Side-chain swaps in a helical minibinder against a MarR family regulator

Our target was a MarR family DNA-binding transcriptional regulator from Nocardiaceae.

Target sequence: MSNSNDDLARGVLDAAFDLRRVLRAHLPESGTDETLPLAQAEVVRTVLAFPDSRIGDIATRLKLRHNTVSTLVRTLVDKGLLDRHPDPTDGRAVVLRVNEERTARRERRTDRRIEVLSAEIGQLTPAERRAVEKALPAMVKLNEGLRLVSENV

Starting binder sequence: MTRRAYRRMARYLRRHFRLEARQLRRIHRRKLRRVERNMRRALRESSDHGQVYRVAREYKRMALRSFRAVLKEAEAEFRQAMKSLRERYRRSQ

Backbone model:
Amino acid sequence: MSNSNDDLARGVLDAAFDLRRVLRAHLPESGTDETLPLAQAEVVRTVLAFPDSRIGDIATRLKLRHNTVSTLVRTLVDKGLLDRHPDPTDGRAVVLRVNEERTARRERRTDRRIEVLSAEIGQLTPAERRAVEKALPAMVKLNEGLRLVSENV
Amino acid sequence: MTRRAYRRMARYLRRHFRLEARQLRRIHRRKLRRVERNMRRALRESSDHGQVYRVAREYKRMALRSFRAVLKEAEAEFRQAMKSLRERYRRSQ
């Protein structure tokens, strides 16, 4: 008795592996190049727009609890995307700035990946392009489900 | 892999590293100019000039540390990419 979910899962894994392998040929191997989760990206964007903000200022702007933003900030500092600094006007207070070097590197990697993929998408037929477009929401759902399993392990 | 393909990829990798290094240097210079502007403003507004200088010095130290660390990471990635490329070329001969 054939399990069609197993067949589909194998196809997805093979396609994803091949895609990653081919993109590596065009990009330098490096540390993480993962897209930031939405909440983390929002914090980075806010700190970029309002440098030298305190966590409380960020929490107010994003309409989030202080402890939620504090957790996001800690993660982003650990990733090297945010830096803690003494406040120039009150040296005892701590303010945040975006690490511009690491942010620029992550953006550059994303731009190159988009550029390469965009050129190849341009080689697809209209039907093939539509098929990829329709698959994207399902792939997002699959990835989210896999993240929840990984986090609970 | 052909010799021509190897040369094209090697030029691509070198060019992209140079562009990235140039961007990192531009960012670093911009950070230092910002620290200087902020220090001058703080000196006009504060009677504690010692604290203003200490904060500016800490910002400069952190800026240099970040620039060096990130450039070193980019260099390491570039070296690894070149090594992998040379190994692929060698194996294909």
């Amino acid at each position: 008795m054939s399990n069609s979910n197993d067949d589909l899962a194998r196809g997805v894994l093979d396609a994803a592996f091949d895609l990653r392998r081919v993109l590596r040929a065009h990009l330098p191997e490096s540390g993480t190049d993962e897209t930031l989760p939405l909440a983390q990206a929002e914090v980075v964007r806010t700190v970029l727009a309002f440098p030298d903000s305190r966590i409380g200022d960020i929490a107010t702007r994003l309409k989030l609890r202080h402890n939620t933003v504090s957790t996001l900030v800690r993660t982003l500092v650990d990733k090297g995307l945010l830096d803690r600094h003494p406040d120039p006007t009150d040296g005892r207070a701590v303010v945040l700035r975006v690490n511009e070097e690491r942010t620029a590197r992550r953006e550059r990697r994303t731009d190159r990946r988009i550029e390469v993929l965009s050129a190849e998408i341009g080689q697809l037929t209209p039907a093939e392009r539509r098929a990829v477009e329709k698959a994207l929401p399902a792939m997002v759902k699959l990835n989210e489900g896999l993240r929840l399993v990984s986090e609970n392990v | 892999m052909t010799r021509r393909a190897y040369r094209r990829m090697a030029r691509y990798l070198r060019r992209h590293f140079r562009l990235e290094a140039r961007q990192l240097r531009r960012i670093h210079r911009r950070k230092l100019r910002r620290v200087e502007r902020n220090m001058r403003r703080a000196l006009r507004e504060s009677s504690d000039h010692g604290q203003v200088y200490r904060v500016a010095r800490e910002y400069k130290r952190m800026a240099l540390r970040s620039f060096r660390a990130v450039l070193k990471e980019a260099e390491a990635e570039f070296r690894q990419a070149m090594k992998s490329l040379r190994e692929r070329y060698r194996r294909s001969q």

Every structure and outcome here is a computed prediction, and none has been tested experimentally.

We began with a mutant carrying M9A, L19I, A74S and A81R, which was predicted to destabilize the complex severely. In the parent, meaning the best design so far, Met9 made no lasting contact, while Leu19, Ala74 and Ala81 only grazed the target's Arg108, Arg105 and Pro28, respectively. The mutant could not be placed reliably on the target, and such light contacts do not explain why.

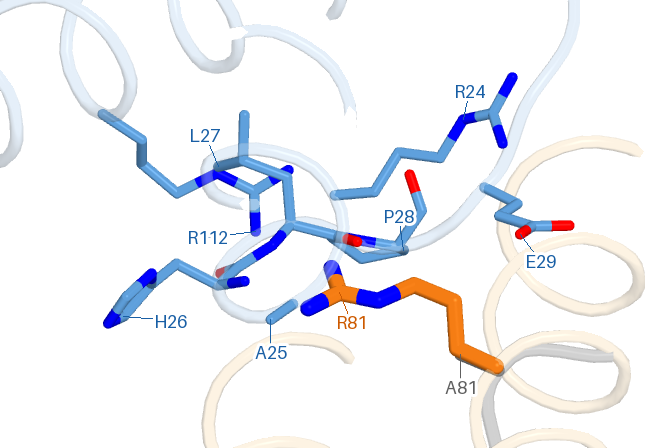
A81R laid onto the parent's pose near target Leu27, Pro28 and Glu29, with the old side chain gray, the new one orange and target residues blue. Here and below, any dashes link polar atoms that lie close in one sampled model; the discussion ignores those that don't recur across predictions.

With R34V and E73I, computed binding went down sharply. The binder's Arg34 had formed a salt bridge with target Glu100 and lain against the like-charged Arg97, while its Glu73 had paired with target Arg102. No dependable pose emerged. Valine and isoleucine cannot form salt bridges, so the loss of either pairing may have mattered.

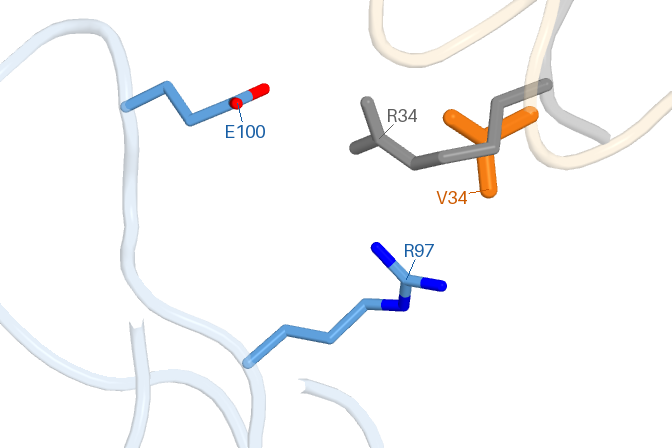
R34V laid onto the parent's pose, with target Arg97 and Glu100.

The mutant with K31H and Y59H came out behind in the prediction. On the binder's first helix, Lys31 had rested on target Glu100 and paired with Glu101, whereas histidine, shorter and mostly uncharged, only brushed Glu101. On the second helix, His59 kept the tyrosine's contacts with target His85 and Pro86. That points toward position 31, although other contacts also vanished, including the hydrogen bond from binder Ser66 to target Glu101.

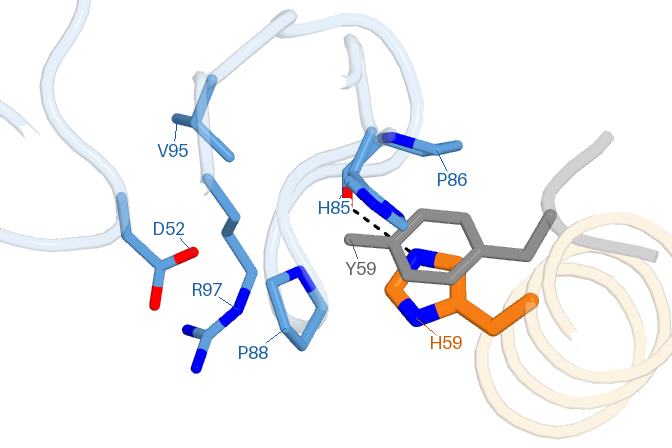
Y59H, with target His85, Pro86 and Arg97.

H16Y and V55A together were predicted to stabilize the complex. The binder's His16 had leaned on target Arg112, but Tyr16 settled against Leu27 and Pro28, nonpolar loop residues that plausibly suit a larger aromatic ring. The smaller Ala55 kept valine's contact with target Pro86 and gave up Pro88. Neither swap was tested alone, and both went forward in the new parent.

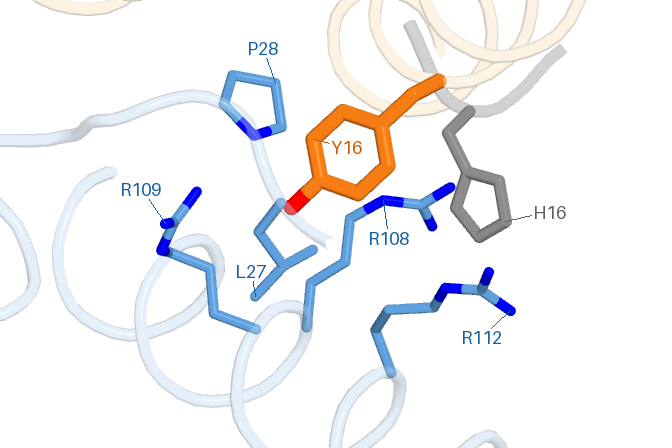
H16Y, with target Leu27, Pro28 and Arg112.

The modelled interface deteriorated badly with Y16H, Q51Y, V70I and E73R, and no convincing binding arrangement was found. These swaps removed the tyrosine from target Leu27 and Pro28 and added bulk where the binder met Gly91 and the patch of Glu101, Arg102 and Arg105. They also set an arginine opposite target Arg102, which could have turned attraction into repulsion.

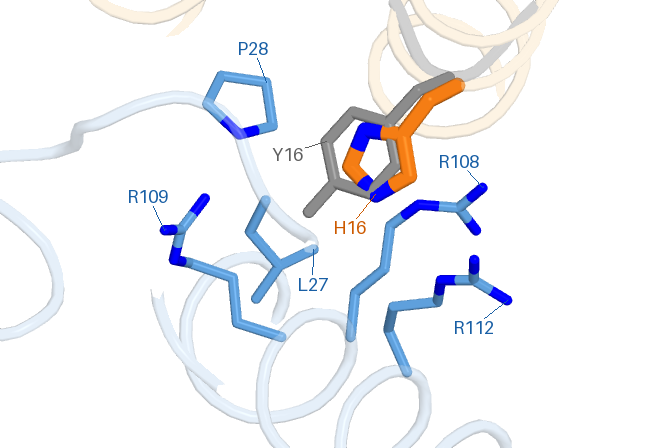
Y16H laid onto the parent's pose, with target Leu27, Pro28 and Arg112.

E58Q with Y59W was predicted to be neutral. Gln58 rested on target Pro86 just as glutamate had. In this parent Tyr59 sat on target His85, and the broader tryptophan also reached Pro86 and Arg97, hydrogen-bonding to the Pro86 backbone. The extra contacts brought no clear advantage, so the parent stayed.

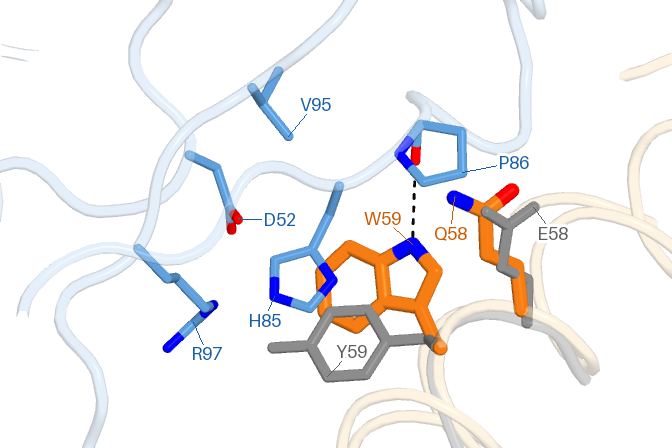
Y59W and E58Q, with target His85, Pro86 and Arg97.

A mutant combining Y12W, E20Q, Q51P and E77N fell far behind in the prediction, with no trustworthy pose. The binder's Glu20 and Glu77 had both formed salt bridges with target Arg105, and neutral amides would remove that attraction from both helices at once. Tryptophan also changed the contact with target Arg112, and proline might have distorted the binder's helix near target Gly91.

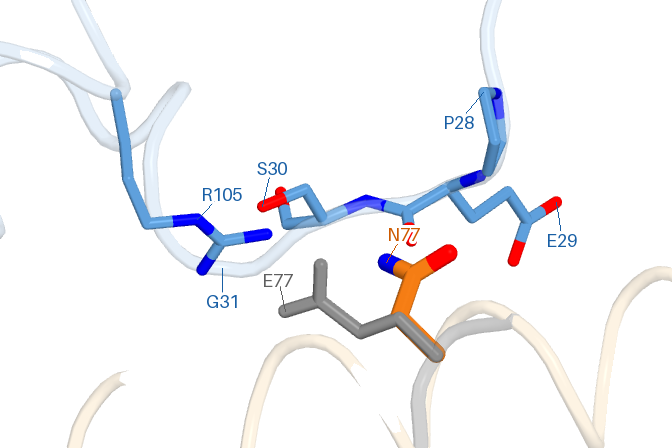
E77N laid onto the parent's pose, with target Ser30 and Arg105.

Computed binding held about level with L19F, I27V, R30E and E77D, which were not kept. Asp77 preserved glutamate's hydrogen bond to target Ser30 and its salt bridge to Arg105, suggesting that a shorter acid could do the same job. The binder's Val27 still lay on target Glu100 and Glu101, Phe19 sat more firmly on Arg108, and Glu30 lost the arginine's faint contact with Glu100.

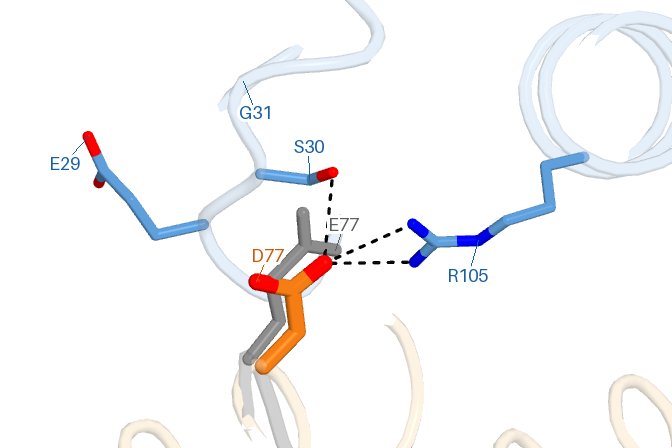
E77D, with target Glu29, Ser30 and Arg105.

The combination of L13F, Q51N, E73D and A74E was predicted to be deleterious. Phe13 lost leucine's seat on target Pro28, and Asn51 merely skimmed the loop where glutamine had rested on Gly91. Asp73 kept the salt bridge to target Arg102. Glu74 gained one to Arg105, but the binder's Glu20 switched from Arg105 to Arg108, and its Val70 lost touch with Arg105. The added acid may have competed for an arginine that already had partners.

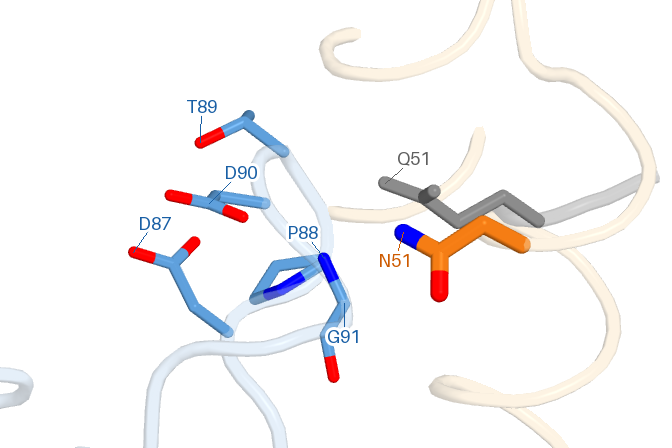
Q51N, with the target loop from Asp87 to Gly91.

With M62F and E73R, computed binding dropped steeply and the binder's position became uncertain. A rigid ring replaced the flexible methionine that had lain on target His85, and a positive charge again faced target Arg102. Either could have been responsible.

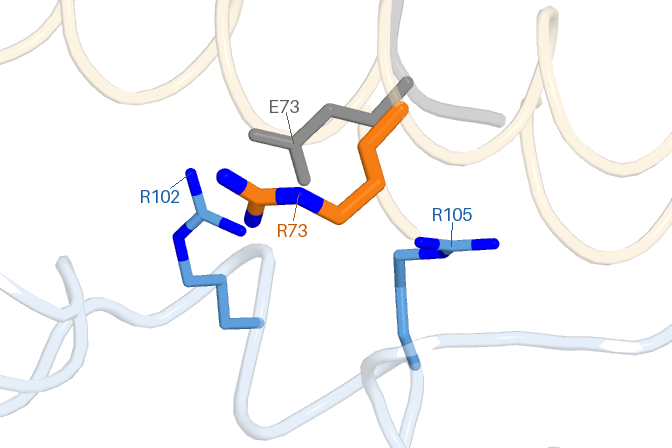
E73R laid onto the parent's pose, with target Arg102 and Arg105.

Y12I, E45Q, E73S and A74G were together predicted to be strongly destabilizing, and gave no reliable pose. The binder's Tyr12 had lain against target Arg112 and hydrogen-bonded to it, while Glu45 and Ala74 had been marginal contacts. Serine could not supply the charge that had paired with target Arg102, and glycine next door might have loosened the helix.

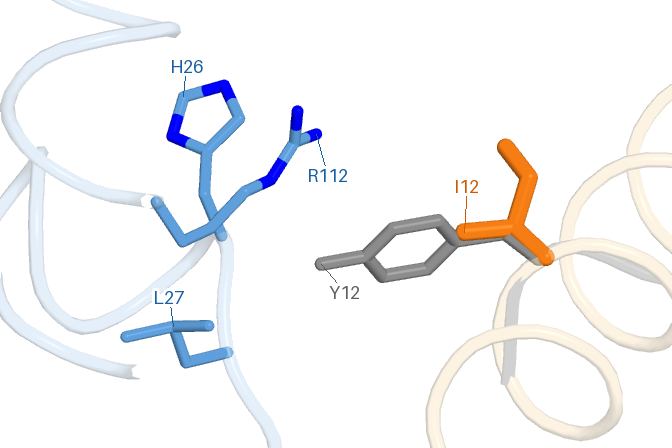
Y12I laid onto the parent's pose, with target His26, Leu27 and Arg112.

The mutant bearing L13F, R34Y, V70I and E77R came out far behind in the prediction. With no credible pose, we could reason only from the parent. Tyrosine removed the charge facing target Glu100, arginine replaced an acid facing Arg105, and the other swaps enlarged side chains already resting on the target.

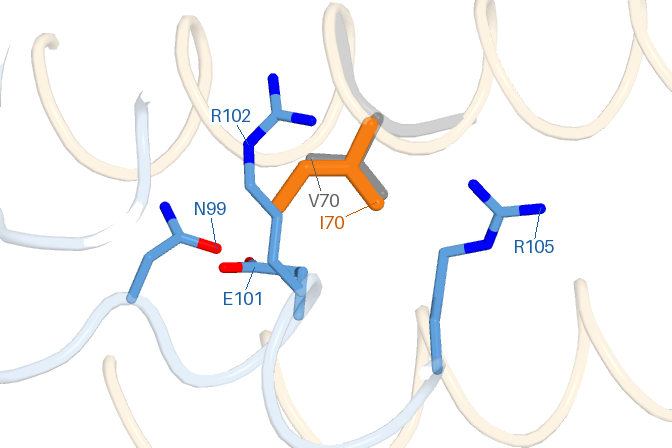
V70I laid onto the parent's pose, with target Glu101, Arg102 and Arg105.

E20Q and I27V brought a large fall in computed binding, again without a settled pose. Valine at binder position 27 had kept its contacts in an earlier, neutral mutant, so suspicion fell on E20Q. Glutamine has nearly the shape of glutamate, which suggests that the charge facing target Arg105 was what mattered.

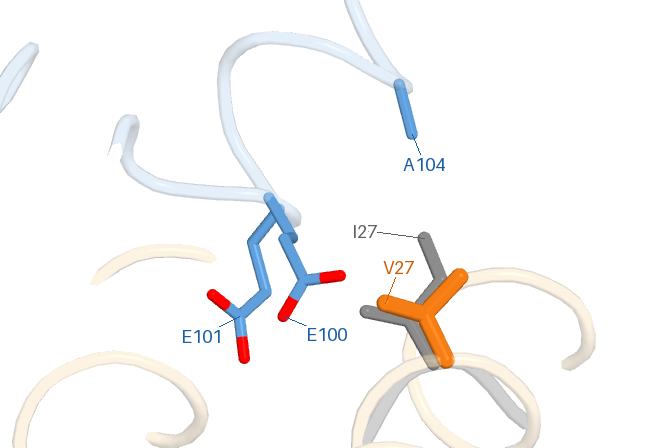
I27V laid onto the parent's pose, with target Glu100, Glu101 and Ala104.

For Y12F, Q23L, Y59W and M62N, the modelled interface deteriorated drastically and the binder could not be positioned with confidence. Phe12 lacked the hydroxyl for bonding to target Arg112, and Leu23 replaced a glutamine that had grazed Ala104 and Arg108. Both binder side chains on target His85 changed too, with tyrosine growing to tryptophan and methionine giving way to a short, polar asparagine.

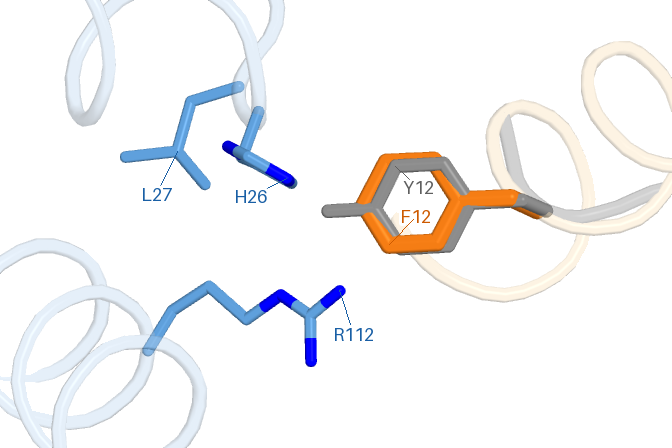
Y12F laid onto the parent's pose, with target His26, Leu27 and Arg112.

E20Q, Q23L, K31V and E73D were predicted to be highly deleterious, leaving no dependable pose. The binder lost the charges that had paired with target Arg105 and Glu101, became more nonpolar near Ala104, and had a shorter acid facing Arg102. Every mutant containing E20Q had now fared very poorly, though it was always accompanied by other swaps.

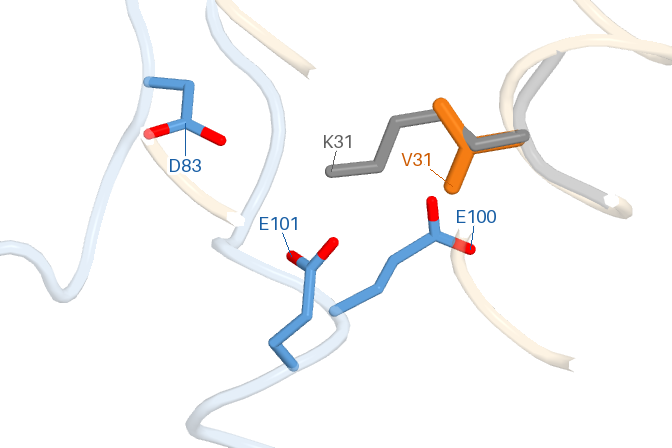
K31V laid onto the parent's pose, with target Asp83, Glu100 and Glu101.

With Y12F, Q23L, Y59W and R65Q, computed binding went up, and all four swaps passed into the new parent. Leu23 rested on target Ala104, a natural nonpolar match, and the neighboring Leu24 gained contact with target Arg105. Trp59 spanned target His85 and Arg97. Phe12 lost the hydrogen bond to target Arg112, and binder position 65 made no lasting contact before or after.

Recall that the same first three swaps had fared very poorly alongside M62N. The simplest inference is that Met62 mattered against target His85, although an indirect benefit from R65Q could not be excluded.

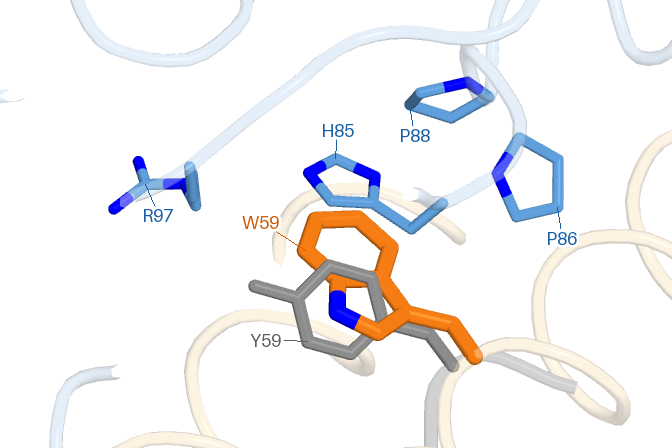
Y59W, with target His85, Pro86 and Arg97.

L24R, K31N, S66Y and V70Q were predicted to destabilize the complex greatly, and no reliable pose was obtained. All four original side chains had touched target Glu101. The mutant put charged or polar groups in place of nonpolar Leu24 and Val70 and removed the Lys31 salt bridge. It also placed a bulky ring where little Ser66 had hydrogen-bonded to target Asn99 and Glu101, so crowding may have contributed.

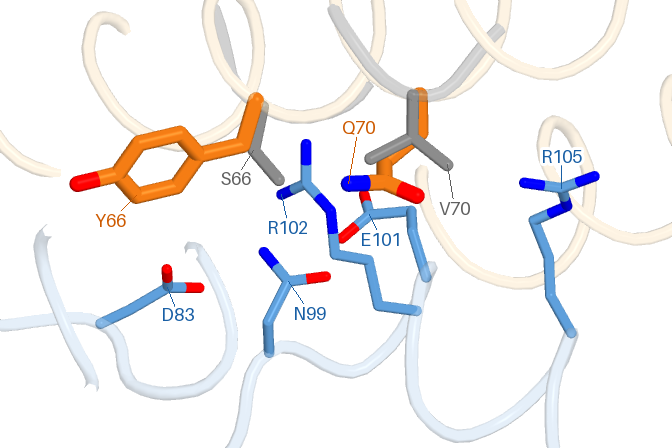
S66Y and V70Q laid onto the parent's pose, with target Asn99, Glu101, Arg102 and Arg105.

A69T and A81N left computed binding essentially unchanged and were not carried forward. Thr69 just reached target Arg102. Where Ala81 had only skimmed target Pro28, asparagine lay against Pro28 and Glu29 and hydrogen-bonded to the Glu29 backbone. Meanwhile the binder's Phe12 gained contact with Pro28 and its Leu24 lost contact with Arg105, so gains and losses may have cancelled.

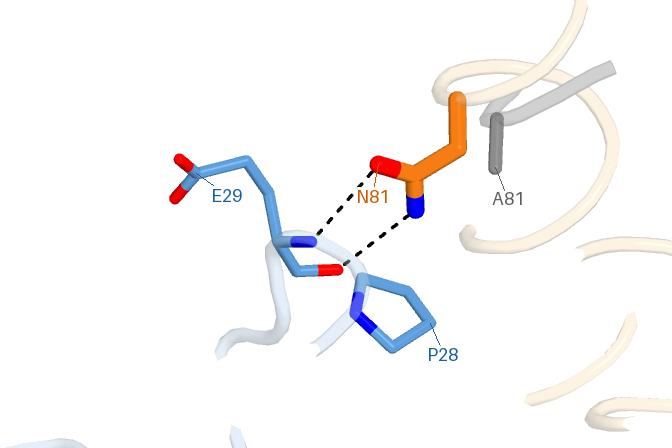
A81N, with target Pro28 and Glu29.

The best design overall therefore carried Y12F, H16Y, Q23L, V55A, Y59W and R65Q. It came out ahead of the starting binder in the prediction, with a confidently modelled interface.

Final binder sequence: MTRRAYRRMARFLRRYFRLEARLLRRIHRRKLRRVERNMRRALRESSDHGQVYRAAREWKRMALQSFRAVLKEAEAEFRQAMKSLRERYRRSQ

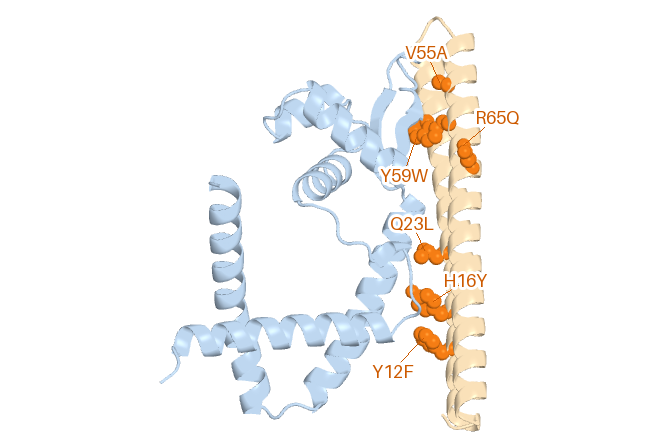
The whole final complex, with the target pale blue, the binder pale orange and the side chains that differ from the start as orange spheres.

So what did this target want? The predictions favored matching the charges along its helix, with acids at binder positions 20 and 77 for target Arg105 and at 73 for Arg102. Aspartate could keep the salt bridge at 73 or 77, though only at 77 did it appear in a mutant that matched its parent. The binder's Lys31 and Arg34, joined by Arg30 in the final model, supplied positive charge for target Glu101 and Glu100. Among these pairs sat the binder's nonpolar Leu23, Leu24, Ile27 and Val70, and a small, hydrogen-bonding Ser66.

On either side, the predictions favored rings and nonpolar side chains. The binder's Leu13 and Tyr16 covered target Pro28 and Leu27, with Tyr16 also hydrogen-bonding to Arg108 in the final model. Its Trp59 and Met62 covered target His85, and alanine at position 55 sufficed against Pro86.

Because swaps always came in groups, these preferences remain inferences. The predictions argued against neutralizing or reversing the charges at binder positions 20, 31, 34, 73 and 77, replacing Met62, or crowding the patch around target Glu101 and Arg105. They also gave little reason to add contacts for their own sake, since several mutants gained new ones with no rise in computed binding.